Student: The target is primosomal protein N' (replication factor Y), a superfamily II helicase from Syntrophaceticus schinkii. What is its binding site like? Here are the sequences.

Target: MIRVRLSGKDEEKVLSGAVQLAEHLKHTFKWDQIDILGPAPAPVLRVKGYYRYQVMLKGNCRKVRSKIDSCLAVYRKSNSVIINVEVDPFGF

Starting minibinder, 93 residues: MRFEELDINGYRFYILSWTDKDTGDFYNLILLAKDGRYKIYVFVYDKNHTVLEQKVLELSKKTFDDLLSRFYKAYENDDVDAAYAIKDGVLAQ

Tutor: The site is mostly helical, mixing nonpolar L15, V19 and V74 with acidic E11, E12 and E23 and the histidines H24 and H27. The binder covers it with four strands and their loops. Every structure and outcome here comes from computation, with nothing measured in an experiment. We compare each mutant with the baseline, the best design so far.

Student: What happens with S17R and I30V, on strands 2 and 3?

Tutor: The mutant ranks far lower. Arginine forms a salt bridge with target E23, which serine only grazed, but binder R2 loses its own bridge to E23 and binder F26 its packing there. The shorter valine also nearly loses contact with target Q20. Either edit could be responsible.

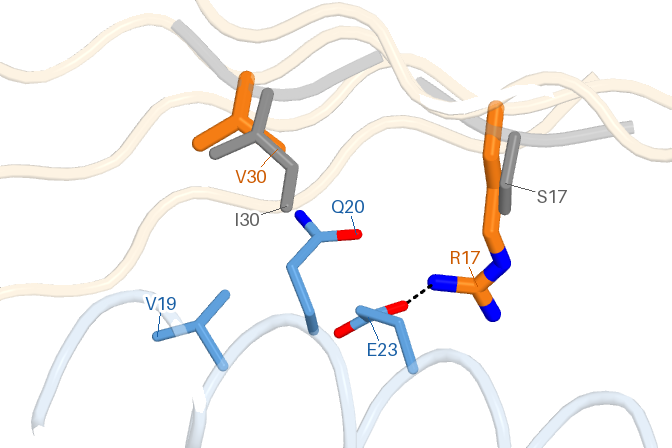
S17R and I30V near target V19, Q20 and E23, with old side chains gray, new ones orange and target residues blue. In every panel, a dashed line is a polar contact in that particular model; the text goes by what most predictions agree on, which may be fewer bonds.

Student: And I8Y with F26L?

Tutor: That pair is predicted to be very damaging. In the baseline, binder I8 on strand 1 rests against target L15 and P39, and binder F26 on strand 3 against target E23 and H27. The mutant has no reliable placement, so crowding by tyrosine or lost ring packing are only possibilities.

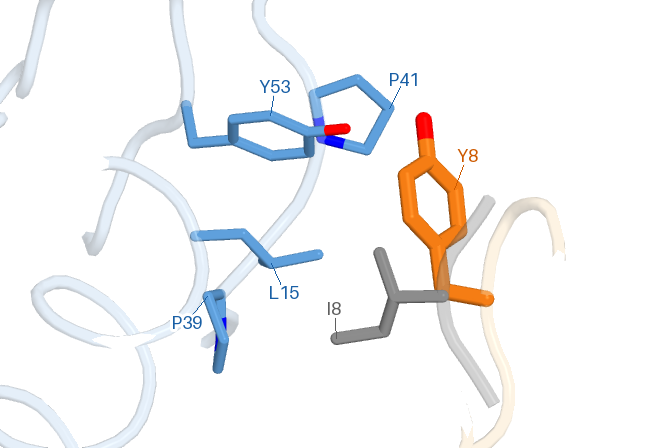
I8Y overlaid on the earlier pose, near target L15, P39, P41 and Y53.

Student: What about L32M alone?

Tutor: It ranks much worse. The leucine, on strand 3, lies against target E12. Its branched shape may fit better than flexible methionine, though the mutant's pose is too uncertain to confirm that.

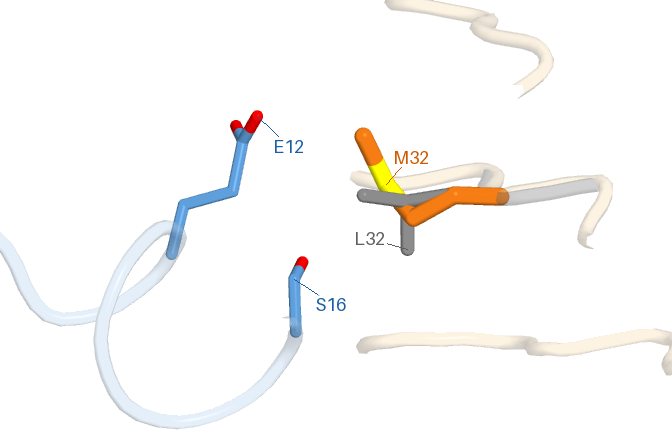
L32M overlaid on the earlier pose, beside target E12 and S16.

Student: How do F13Y and H49Y fare together?

Tutor: They rank far lower. Binder F13 on strand 2 covers target L15, S16 and V19. Binder H49, in a loop, hydrogen-bonds to target H24 and touches T28 and S70. Both edits add bulk, but without a dependable pose neither can be singled out.

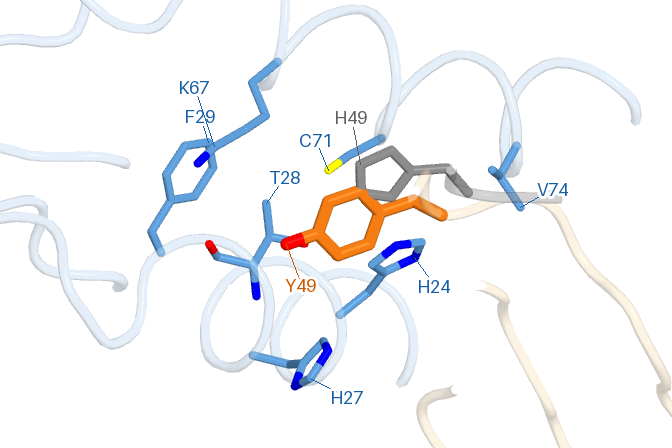
H49Y overlaid on the earlier pose, with target residues including H24, T28 and V74.

Student: And H49D by itself?

Tutor: It is predicted to be strongly damaging. A short, charged side chain replaces the ring that met target H24. The complex cannot be modelled with confidence, so the cause stays open.

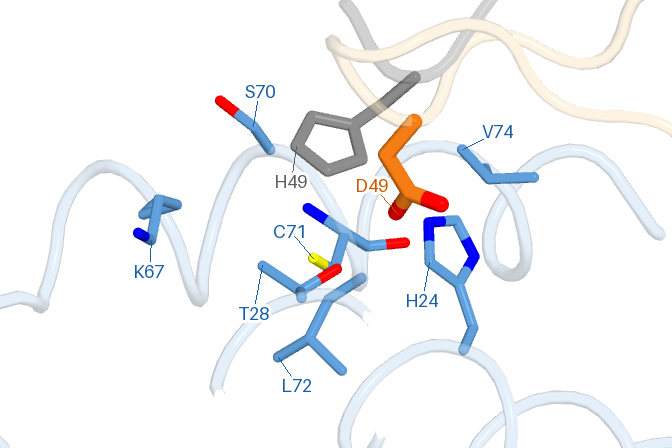
H49D overlaid on the earlier pose, with target residues including H24, K67 and S70.

Student: What do L6I and K39R do?

Tutor: The mutant ranks much worse. Binder L6 on strand 1 touches target V19, and binder K39 on strand 4 forms a salt bridge with target E12. No trustworthy pose emerges, but since greasiness and charge are preserved, shape may matter at one or both positions.

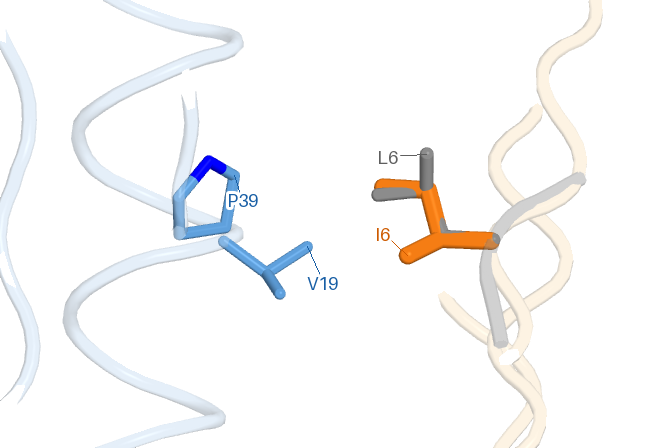
L6I overlaid on the earlier pose, near target V19 and P39.

Student: How about F13M with Y41F?

Tutor: This ranks far below the baseline. Methionine keeps target L15 and V19 but loses S16. On strand 4, phenylalanine still meets target S16 but lacks the hydroxyl that bonded to E12. Binder Y11 also loses its hydrogen bond to target E11, while binder I30 gains contact with V19. The edits' effects cannot be separated.

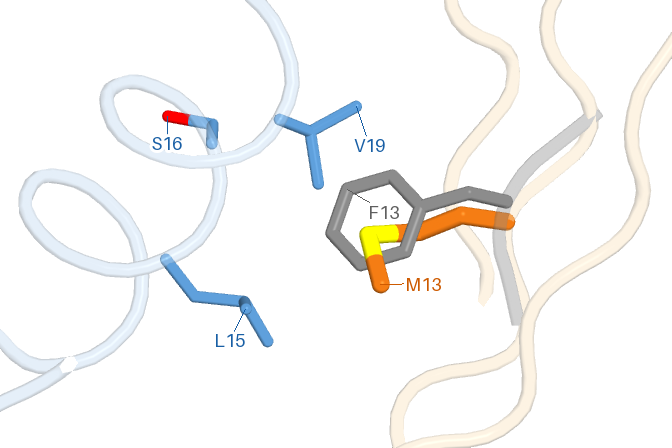
F13M beside target L15, S16 and V19.

Student: What does Y45I do?

Tutor: It ranks higher and becomes the baseline. The tyrosine on strand 4 touched target H24 and V74 and hydrogen-bonded to Y75, whereas isoleucine keeps only H24. Those losses don't explain the gain. Perhaps a beta-branched residue suits the strand better.

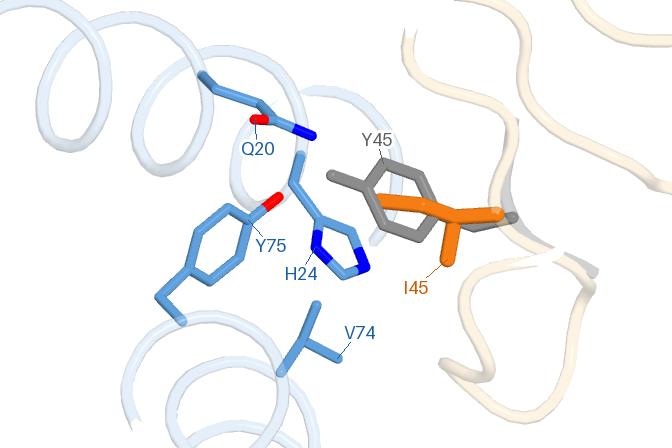
Y45I near target Q20, H24, V74 and Y75.

Student: With Y45I carried forward, what about F13I?

Tutor: It is predicted to be tolerated, ranking about level, and is not kept. Isoleucine holds target L15 and V19 but not S16. Nearby packing shifts, and binder Y11 loses its hydrogen bond to target E11. Apparently neither that bond nor a ring at binder position 13 is essential here.

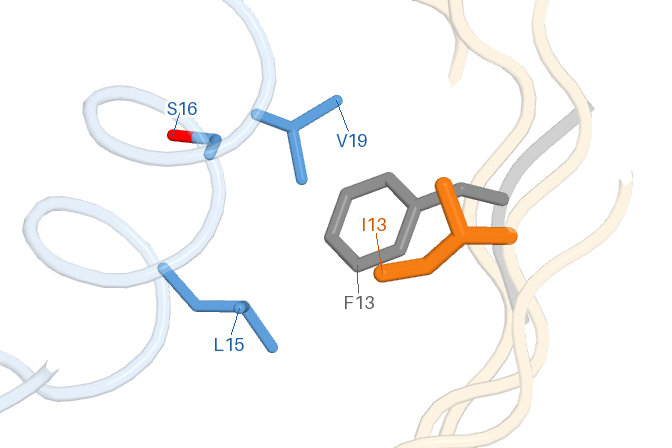
F13I beside target L15, S16 and V19.

Student: And I15T?

Tutor: That ranks far worse. Isoleucine on strand 2 sits against target V19 and E23, while threonine makes no lasting contact and the binder adopts a different pose. A smaller, more polar side chain probably cannot anchor this patch.

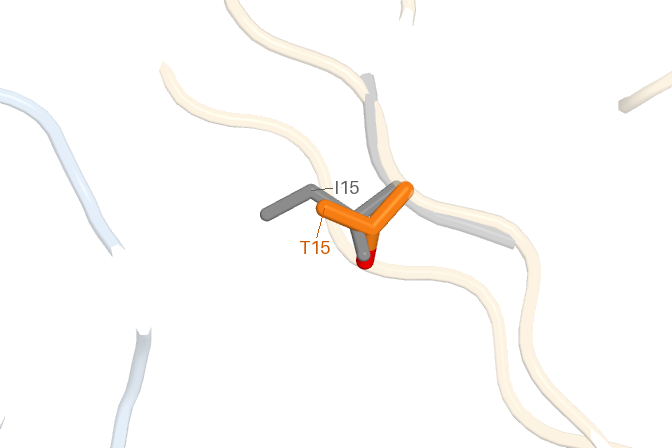
I15T, with the old binder overlaid on the new pose and no target residue near enough to draw.

Student: What happens when H49D comes with Y84K?

Tutor: The ranking is essentially unchanged, so the baseline stays. Aspartate keeps the hydrogen bond to target H24, adds one to S70 and forms a salt bridge with K67. Binder position 84, on helix 2, has no stable target contact either way. H49D was very damaging earlier, so context seems to matter, though both Y45I and Y84K distinguish this mutant from that one.

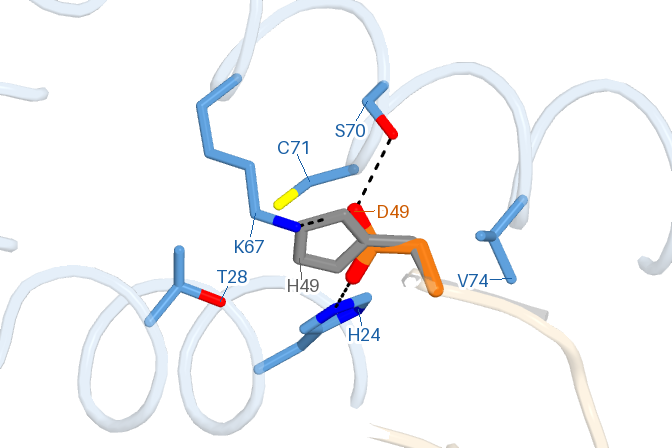
H49D with target residues including H24, K67, S70 and C71.

Student: How does K39E fare?

Tutor: It ranks lower. The salt bridge to target E12 gives way to two neighboring negative charges, and binder Y41 loses its hydrogen bond to that glutamate. Repulsion is the likely reason.

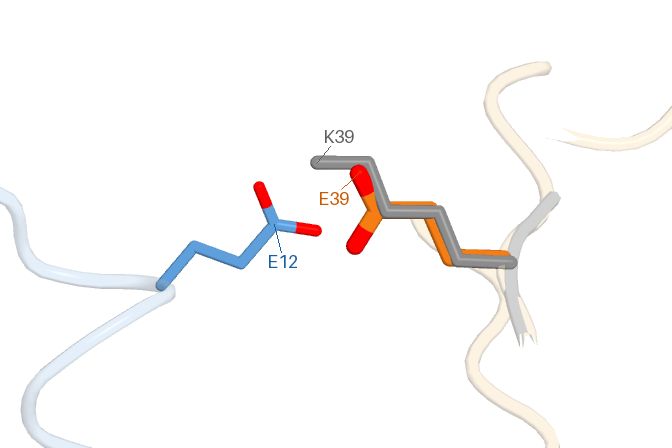
K39E beside target E12.

Student: And Y41H?

Tutor: This edit is predicted to be tolerated, with no real change, and is not adopted. Histidine loses the bond to target E12 and only brushes S16 and Q20. That bond thus looks dispensable, which supports charge as the problem in K39E.

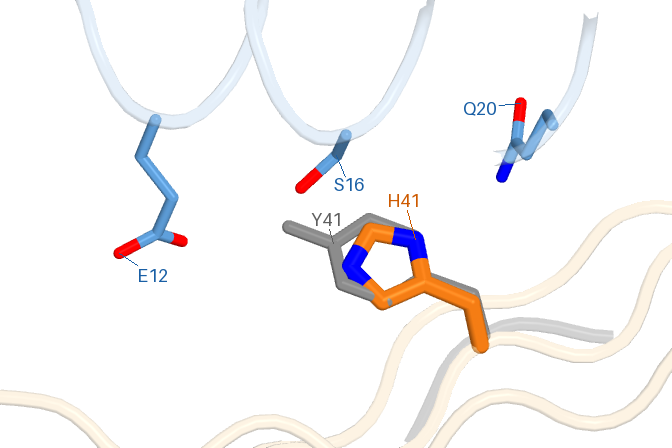
Y41H near target E12, S16 and Q20.

Student: What about E4D with F13R?

Tutor: Together they rank much lower. Binder E4 on strand 1 forms a salt bridge with target K26, and aspartate has less reach. Arginine would bring charge onto nonpolar target L15 and V19. Both explanations are tentative, since the mutant's placement is unresolved.

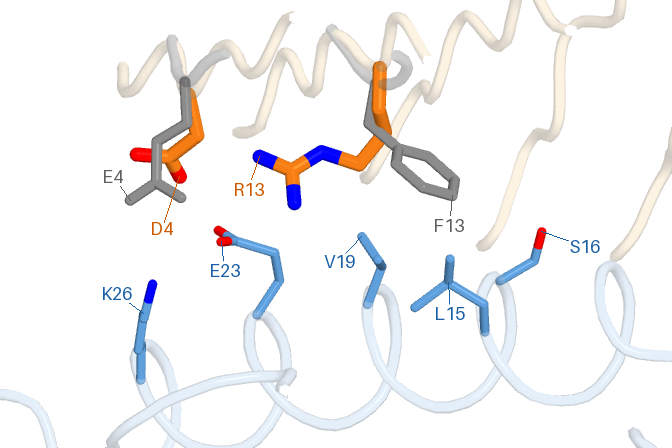
F13R and E4D overlaid on the earlier pose, near target L15, S16, V19, E23 and K26.

Student: What does Y11Q do?

Tutor: It is predicted to be highly damaging. The tyrosine on strand 2 lies across target E11, E12 and L15 and hydrogen-bonds to E11. Glutamine retains only L15, and a new salt bridge from binder K34 to target E11 does not compensate. Since F13I shed the same hydrogen bond harmlessly, the ring's packing probably matters more.

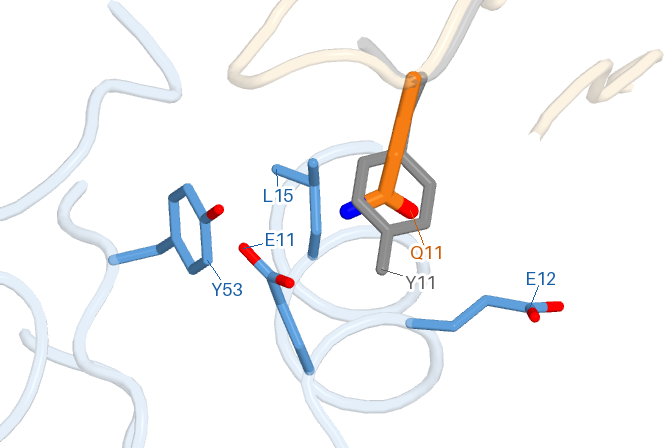
Y11Q near target E11, E12, L15 and Y53.

Student: And E4M with I15M?

Tutor: The pair ranks worse. Binder M4 gives up the salt bridge to target K26, though it also removes a negative charge near E23. Binder M15 still meets target V19 and E23, while binder L6 shifts from target V19 to P39. The lost bridge or the altered packing could account for it.

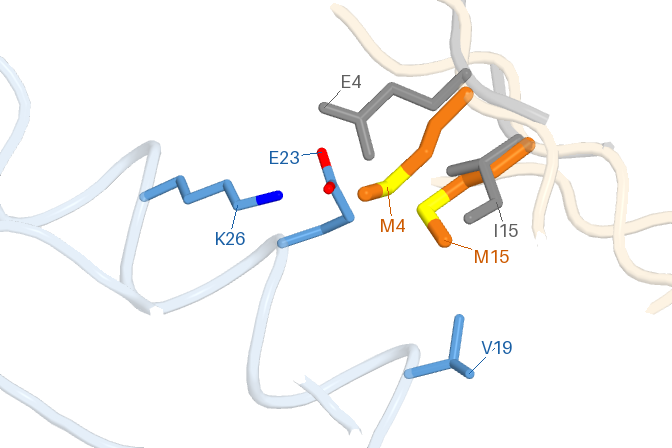
I15M and E4M near target V19, E23 and K26.

Student: How do H49N and V80Y fare?

Tutor: They are predicted to be advantageous, and both join the baseline. Asparagine hydrogen-bonds to target S70 as well as H24, and trades histidine's packing for contact with V74. Elsewhere, binder S17 gains a hydrogen bond to target E23, and binder F26 reaches H24. Binder position 80, on helix 2, makes no persistent target contact before or after. A small amide plausibly suits this polar spot, but no mutant isolates it.

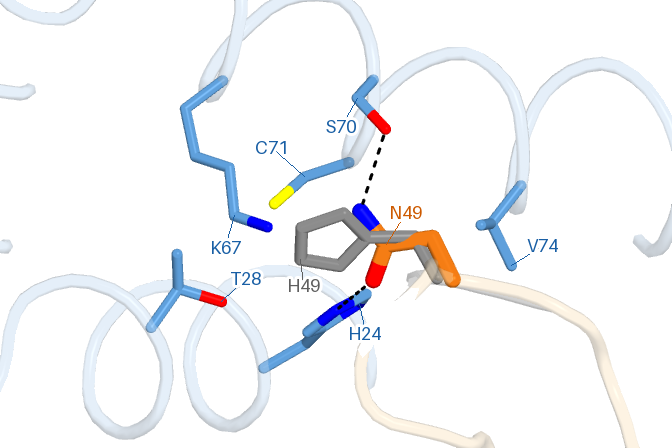
H49N with target residues including H24, S70 and V74.

Student: Which design is best overall?

Tutor: The one carrying Y45I, H49N and V80Y. It ranks far higher than the start, and its interface is confidently predicted.

Final design: MRFEELDINGYRFYILSWTDKDTGDFYNLILLAKDGRYKIYVFVIDKNNTVLEQKVLELSKKTFDDLLSRFYKAYENDDYDAAYAIKDGVLAQ

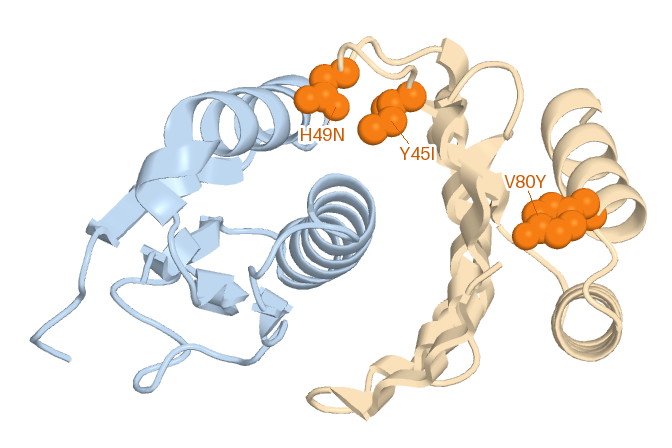
The final complex, with the target pale blue, the binder pale orange and side chains that differ from the start as orange spheres.

Student: So what does this target want from a binder?

Tutor: The predictions favor a nonpolar strand surface over target L15 and V19, with tyrosine at binder position 11, phenylalanine or isoleucine at 13, and isoleucine at 15. Beside target E12, they favor binder L32 and a positive K39, while position 41 tolerates histidine. Around target H24, they favor binder I45 and, at least together with Y80, a hydrogen-bonding N49.

They disfavor smaller polar residues at binder positions 11 and 15, methionine at 32 and a negative charge at 39. Aspartate at 49 is risky, since its predicted effect depends on the rest of the binder.